A binder for the bacterial small ribosomal subunit protein bS20 faces a chemically mixed site. The helical surface is crowded with arginine and lysine, yet two leucines, a glutamate and a histidine lie among them. Covering any part of it means taking water away from charged groups and offering something in return.

The target sequence: MPNTKSAERRMRNSARKQKNNRSTTTRLHTLEKNYLQLVTAGKKDEATKAYQAVTSALDKAAKTGTVHRSTASRKKSRLALRLNKVK

The starting design, a 66-residue minibinder: DVVSEFFDAARRMELDDFVDFILAFARREGISSPNGQAAIEIAIFKAEDNGDDDTADYLERILDAQ

Predicted starting complex, target first:
């Protein structure tokens, strides 16, 4: 069931050039890590502020082409759903 | 903490290897547990960084099956 030929081929083809945006990606990772740590700790108010920082960084990355717009939108939606689950 | 450890591991590992590592962890920990959820989210982040939307979608389905 997992590892269809199509999925396996696409995983190989996706290993292409994103190194040119390394500094932007590093900042985005820092913000995403902070967000996820706060959500996992159940700190909703702090996680809400971290979410705003992540969405701002995703919007900037999409504008500069570092992140595809569809990827940024999907990520924002997924992280919002996670945030709403924090009690 | 688990989030920091997995972000560090993601930087060192190839996507395929990291996904296998994360799924093994999440199955032991419990996919619905906070740590299992966080691990899978980090694997999704790495897939998205690699431009591998198919892998990201696959992992999202695992997350949503809760």
């Amino acid at each position: 069931m997992p590892n269809t030929k199509s999925a396996e081929r696409r995983m190989r083809n996706s290993a292409r050039k994103q190194k040119n945006n390394r500094s932007t990606t590093t900042r985005l990772h820092t913000l995403e890590k902070n967000y996820l740590q706060l959500v996992t700790a159940g700190k909703k108010d702090e996680a809400t502020k971290a979410y705003q920082a992540v969405t701002s960084a995703l919007d900037k990355a999409a504008k500069t082409g570092t992140v595809h717009r569809s990827t940024a939108s999907r990520k924002k939606s997924r992280l919002a759903l996670r945030l709403n689950k924090v009690k | 903490d688990v989030v920091s450890e997995f972000f560090d591991a993601a930087r060192r590992m190839e996507l395929d290897d990291f996904v296998d590592f994360i799924l093994a962890f999440a199955r032991r920990e419990g996919i619905s547990s906070p740590n299992g959820q966080a691990a899978i989210e980090i694997a999704i982040f790495k897939a998205e960084d690699n431009g591998d939307d198919d892998t990201a979608d696959y992992l999202e389905r695992i997350l949503d099956a809760q």

All structures and outcomes here are computed, not measured. Each mutant is built from and compared with the reference, the best design up to that point.

Thr55 to Asn has no appreciable effect on predicted binding. This position in the binder's helix 4 makes no lasting contact with the target with either side chain, which probably explains the indifference. The starting design remains the reference.

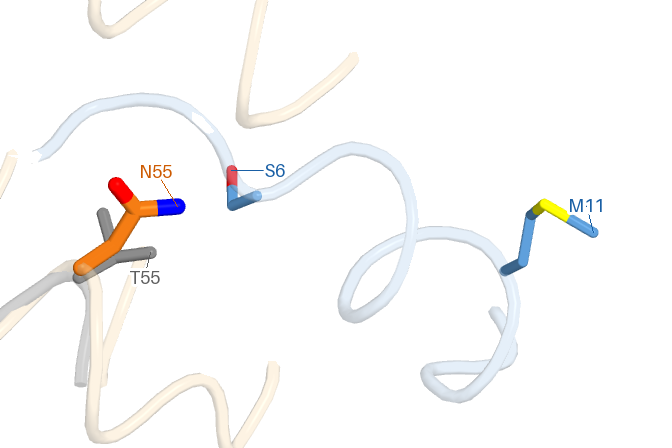
Thr55 to Asn, with the old side chain in gray, the new one in orange, and target Ser6 and Met11 in blue. Only one of the repeated predictions is pictured each time, with dashes for its possible hydrogen bonds; some don't hold up in repeat predictions, and the text doesn't count them.

Glu41 to Met, Ile44 to Trp, Glu48 to Asp and Asp49 to Leu, all in helix 3, together bring a predicted loss in complex formation. Trp44 spreads across target Arg74, Lys75 and Arg78, but Met41 gives up salt bridges to Arg78 and Arg82. The shorter Asp48 pairs only with target Lys75, and Leu49 trades a hydrogen bond to target His29 for contact with Thr25. The added packing may not repay these polar losses, and the set is dropped.

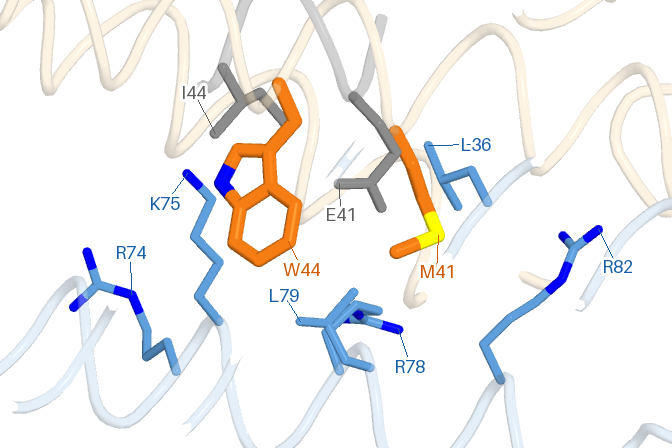
Glu41 to Met and Ile44 to Trp, with target Leu36, Arg74, Lys75, Arg78, Leu79 and Arg82.

Per the model, combining Asp1 to Ser, Asn35 to Glu and Asn50 to Glu probably enhances recognition of the target. Ser1 keeps the hydrogen bond to target Gln37, while Glu35 and its helix 3 neighbor Pro34 settle against target Thr40. Glu50 has no regular partner. The Thr40 contacts may help, though no substitution is isolated. All three enter the reference.

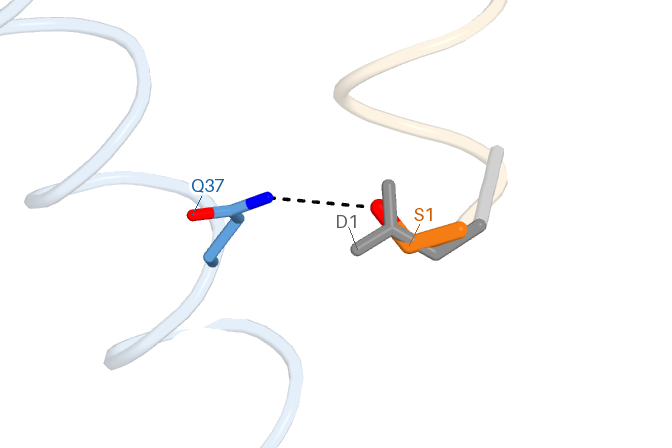
Asp1 to Ser, with target Gln37.

Introduced together, Ser1 to Asp, Gly36 to Ala, Phe45 to Leu and Asp53 to His leave predicted affinity about the same. In helix 3, Leu45 retains the phenylalanine's contacts with target Glu32, Lys75 and Leu79 but misses Leu36. In helix 4, His53 lies against target Arg74 and hydrogen bonds to it. Asp1 still bonds to target Gln37, and Ala36 stays out of the interface. Gains and losses may cancel, and the reference stands.

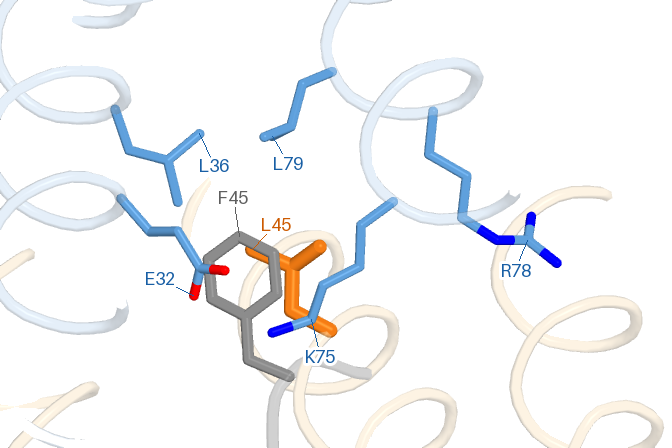
Phe45 to Leu, with target Glu32, Leu36, Lys75, Arg78 and Leu79.

In the modelled complex, the mutant with Glu14 to Ser, Glu41 to Met and Asp52 to Glu has sharply reduced affinity. Neither loop position, 14 or 52, engages the target. Met41 rests on target Arg78 and Arg82, without the glutamate's salt bridge or its contacts with Leu36 and Leu79. Binder Phe45 also loses target Leu79, and binder Glu48 its bridge to Arg78. Poorer seating of helix 3 is a plausible cause, and nothing is kept.

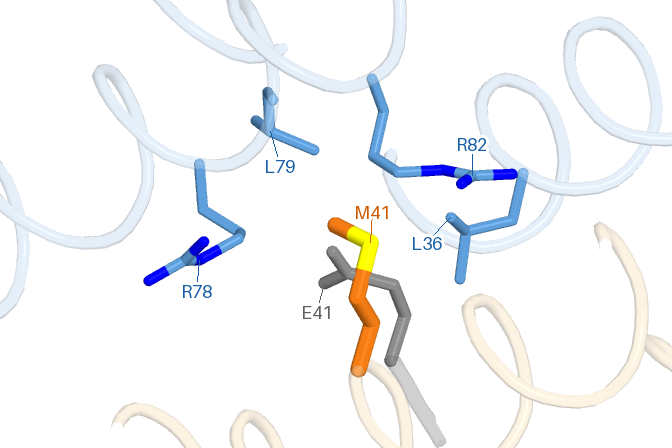
Glu41 to Met, with target Leu36, Arg78, Leu79 and Arg82.

The short version for Glu35 to Leu, Glu48 to Ala and Asp49 to Phe: much worse predicted binding. The three acids supply contact with target Thr40, salt bridges to Lys75 and Arg78, and a hydrogen bond to His29, respectively. With hydrophobic replacements, the binder cannot be placed reliably, so there are no new contacts to interpret. The mutant is discarded.

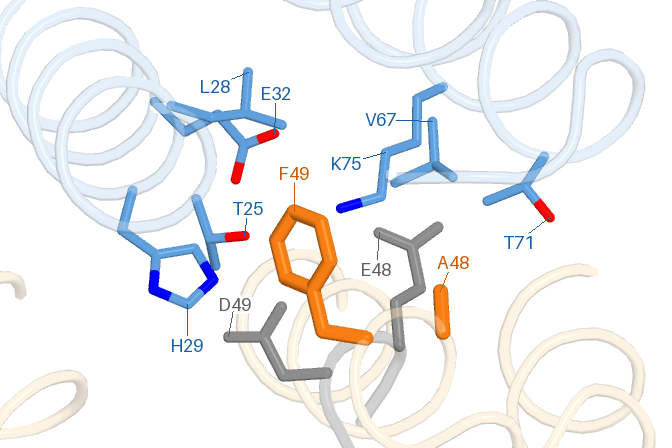
Asp49 to Phe and Glu48 to Ala, with target residues including His29, Glu32, Thr71 and Lys75.

Glu41 to Met, Asp52 to Glu, Asp53 to His and Leu63 to Ile are jointly favorable in the prediction. Met41 touches target Leu36 and Arg82, and binder Phe7 also reaches Leu36. Where Asp53 only grazes target Arg74, His53 packs against it and makes hydrogen bonds, including one through backbone. Glu52 and Ile63 contribute little direct contact.

All four join the reference. Met41 and Glu52 also occur in the much poorer mutant carrying Ser14, and His53 in a neutral one, so the accompanying substitutions appear to matter.

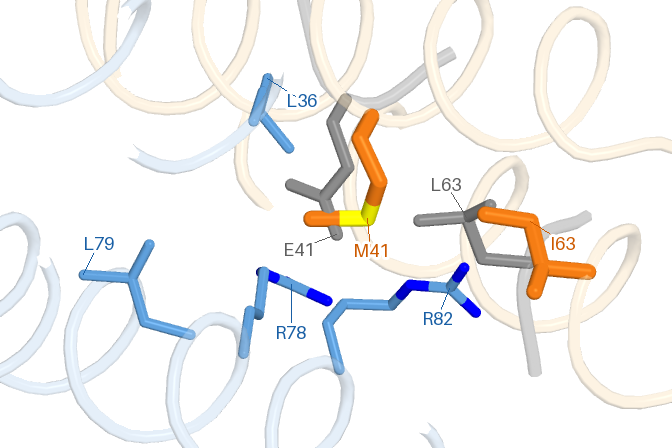
Glu41 to Met and Leu63 to Ile, with target Leu36, Arg78, Leu79 and Arg82.

The computed consequence of Glu60 to Pro for complex formation is a loss. Glu60 forms a salt bridge from helix 4 to target Arg78, which proline scarcely reaches, and binder His53 loses a hydrogen bond to target Arg74. Both the missing charge and proline's tendency to distort helices could contribute. Glu60 stays.

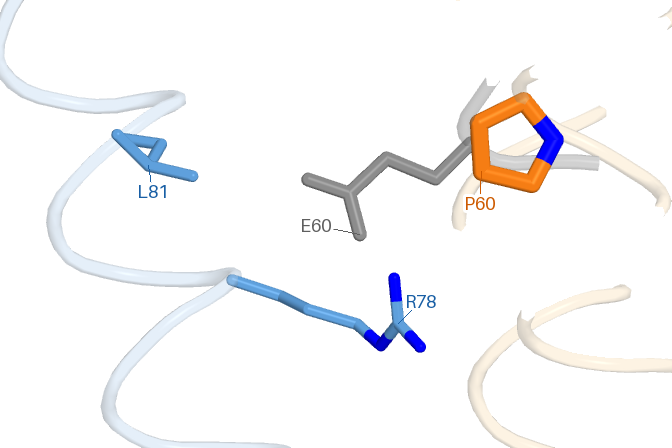
Glu60 to Pro, with target Arg78 and Leu81.

According to the model, Met41 to Glu, Phe45 to Arg, Glu48 to Asp and His53 to Asp together probably impair recognition severely. No trustworthy bound arrangement emerges. In the reference, Met41 and Phe45 cover the target's leucines and His53 holds target Arg74. Putting charges at all three may undo that packing, but the blame cannot be divided. The reference is unchanged.

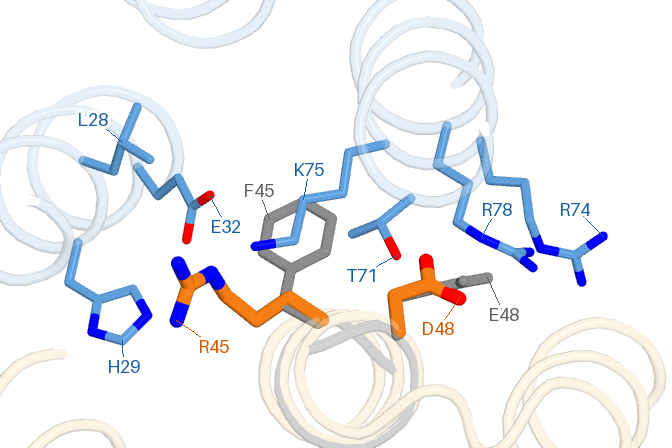
Phe45 to Arg and Glu48 to Asp, laid onto the reference pose, with target residues including Glu32, Arg74, Lys75 and Arg78.

Introduced into the binder, Glu48 to Gln gives improved predicted affinity. The glutamate forms salt bridges with target Arg74 and Arg78, whereas glutamine only brushes Thr71, Arg74 and Lys75, so the local contacts do not explain the gain. Elsewhere, binder Pro34 and Glu35 regain target Thr40, and Met41 adds target Arg78, which suggests that helix 3 sits a little differently. Gln48 is carried forward.

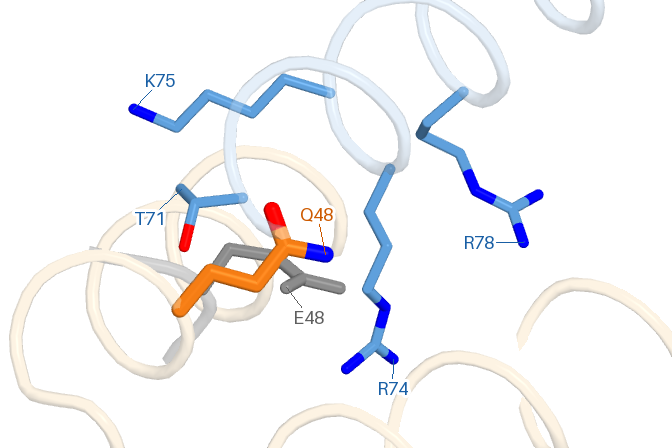
Glu48 to Gln, with target Thr71, Arg74, Lys75 and Arg78.

For the binder in complex with the target, Ser1 to Pro, Phe45 to Arg and Asp64 to Leu are predicted to reduce affinity greatly. They remove side chains that hydrogen bond to target Gln37, pack around Leu79 and pair with Arg78, respectively. The resulting complex is too uncertain to read, and the mutant is set aside. Arg45 is a suspect, although again it does not come alone.

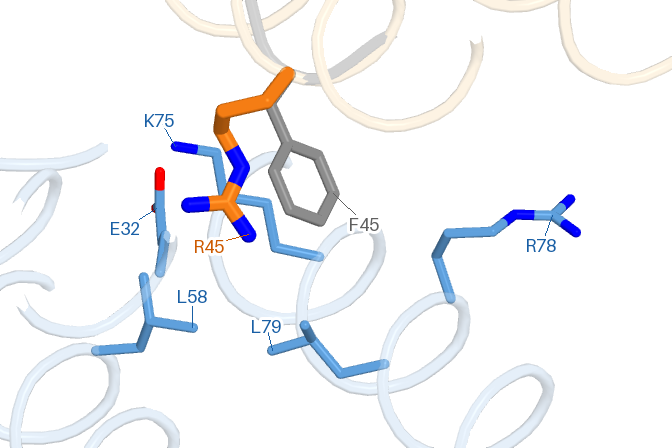
Phe45 to Arg, laid onto the reference pose, with target Glu32, Leu58, Lys75, Arg78 and Leu79.

In brief, Pro34 to Val, Phe45 to Lys, Asp49 to Asn and Asp64 to Ser give much worse expected binding, with no dependable placement on the target. In the reference, Pro34 meets target Thr40, and the two aspartates pair with target Lys75 and Arg78. Removing those acids while exchanging an aromatic ring for a positive charge probably suits this basic surface poorly. None is retained.

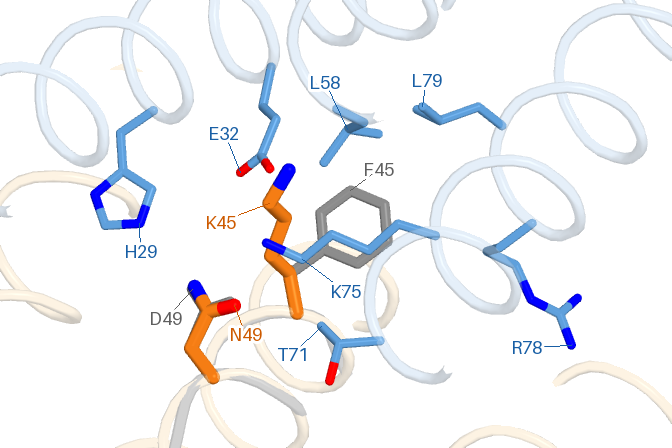
Phe45 to Lys and Asp49 to Asn, laid onto the reference pose, with target residues including His29, Glu32, Lys75 and Leu79.

Val3 to Glu, Glu35 to Ser and Phe45 to Glu are, as a set, strongly unfavorable in the model, which cannot settle on a bound geometry. Val3 in helix 1 normally lies against target Lys33, Leu36 and Gln37, so two hydrophobic contact residues become acids here. Extra negative charge seems no substitute for their packing, even against a basic target. The reference holds.

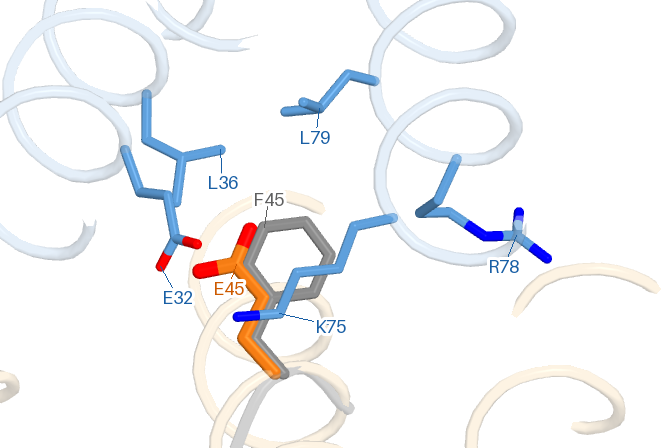
Phe45 to Glu, laid onto the reference pose, with target Glu32, Leu36, Lys75, Arg78 and Leu79.

Met41 to Gln brings a large predicted loss in complex formation. Methionine contacts target Leu36, Arg78, Leu79 and Arg82, and glutamine keeps all but Leu79. Target Arg78 also loses its contact with binder Phe45 and its salt bridge with binder Glu60. Since the two side chains are similar in length, the likely problem is a polar amide among leucines and the hydrocarbon stems of arginines. Met41 stays.

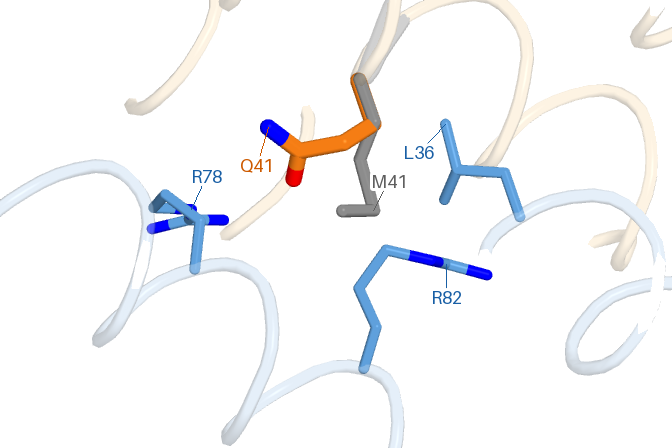
Met41 to Gln, with the old binder laid onto the new pose beside target Leu36, Arg78 and Arg82.

Per the model, Phe7 to Ile probably leaves recognition intact. From helix 1, the ring spans target His29, Glu32, Lys33 and Leu36. Isoleucine reaches only Lys33, which also gains a hydrogen bond from binder Ser4. Either that bond compensates or the ring contributes less than its reach suggests. The reference keeps Phe7.

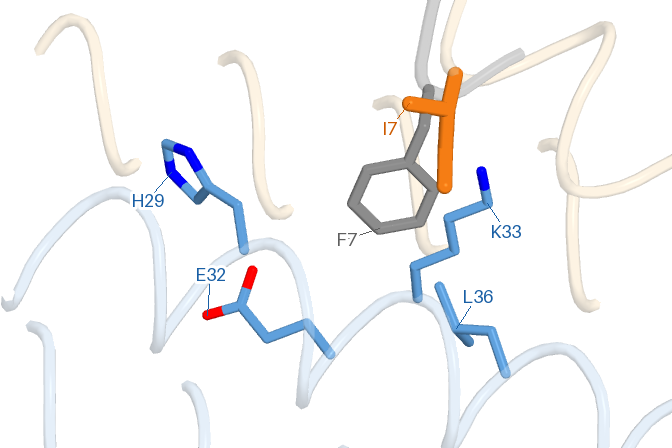
Phe7 to Ile, with target His29, Glu32, Lys33 and Leu36.

On its own, Asp49 to Thr gives a badly compromised predicted affinity. Aspartate hydrogen bonds to target His29 and forms a salt bridge with Lys75, while threonine makes only glancing contact with Lys75. Those interactions appear to outweigh any repulsion between the aspartate and nearby target Glu32. Asp49 is retained.

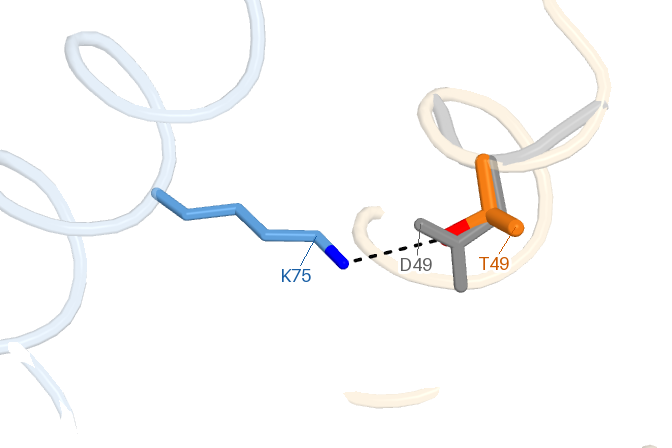
Asp49 to Thr, with the old binder laid onto the new pose beside target Lys75.

In the computed complex, Phe45 to Asp is a strongly affinity-reducing change. The ring's packing against target Glu32, Lys75, Arg78 and Leu79 disappears, and a carboxylate now sits close to the like-charged Glu32. Asp45 does pair with target Lys75, but binder Asp49 loses that same partner. The mutant apparently sacrifices packing merely to move a salt bridge, and Phe45 stays.

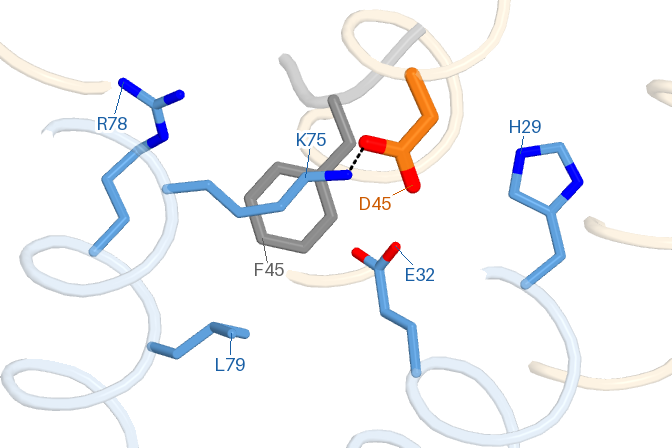
Phe45 to Asp, with target His29, Glu32, Lys75, Arg78 and Leu79.

The short version for Gln48 to Met: likely no change in predicted binding. Methionine leans on target Arg74, where glutamine makes only light contact, and binder Val3 exchanges target Lys33 for Thr40. Added packing at position 48 seems to earn little, so Gln48 remains.

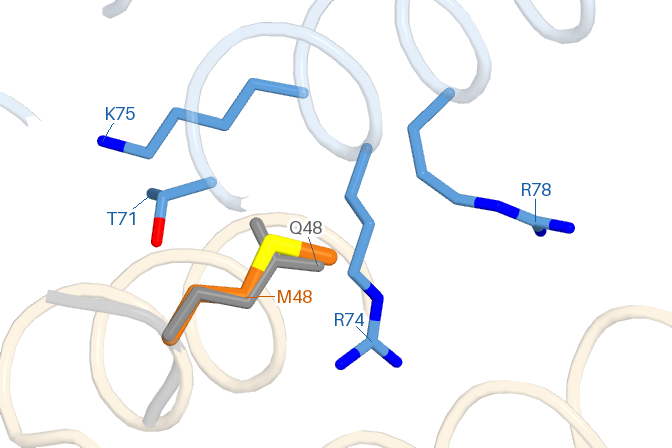
Gln48 to Met, with target Thr71, Arg74, Lys75 and Arg78.

The best design overall is the reference established by Glu48 to Gln. It also carries Asp1 to Ser, Asn35 to Glu, Glu41 to Met, Asn50 to Glu, Asp52 to Glu, Asp53 to His and Leu63 to Ile. It is predicted to bind far better than the start, and its interface is modelled with confidence.

Its sequence: SVVSEFFDAARRMELDDFVDFILAFARREGISSPEGQAAIMIAIFKAQDEGEHDTADYLERIIDAQ

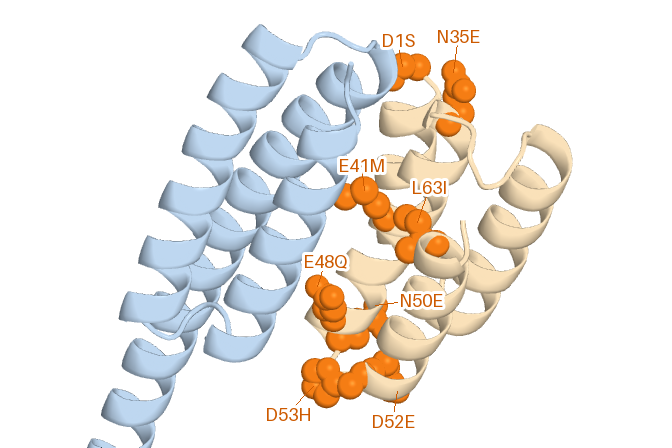
The whole final complex, with the target in pale blue, the binder in pale orange, and side chains that differ from the start as orange spheres.

The predictions favor a hydrophobic center on the binder's helix 3, with acids at particular places around it. Met41, Ile42 and Phe45 together cover target Leu36, Leu79 and the adjoining charged side chains. Position 45 needs nonpolar bulk: leucine is tolerated in one combination, whereas every mutant with a charge there fares far worse, although only aspartate is tested alone. At position 41, methionine is strongly preferred to glutamine in the final background, but its results in earlier combinations are mixed.

Around that center, the model favors Asp49 facing target His29 and Lys75, and Glu60 facing target Arg78. Binder Asp57 and Asp64 add salt bridges to target Arg74 and Arg78, though neither is tested singly. An acid is not best everywhere, since neutral glutamine outperforms glutamate at position 48 and methionine does about as well as glutamine. Binder Ser1, Val3, Phe7, Pro34 and Glu35 extend the interface along the target from His29 to Thr40, and position 7 also accepts isoleucine.

The predictions therefore argue against charge at position 45, a polar amide at 41, loss of the carboxylate at 49 and proline at 60. They favor keeping the target's leucines covered by nonpolar side chains, with acids placed where they reach basic partners without displacing that packing.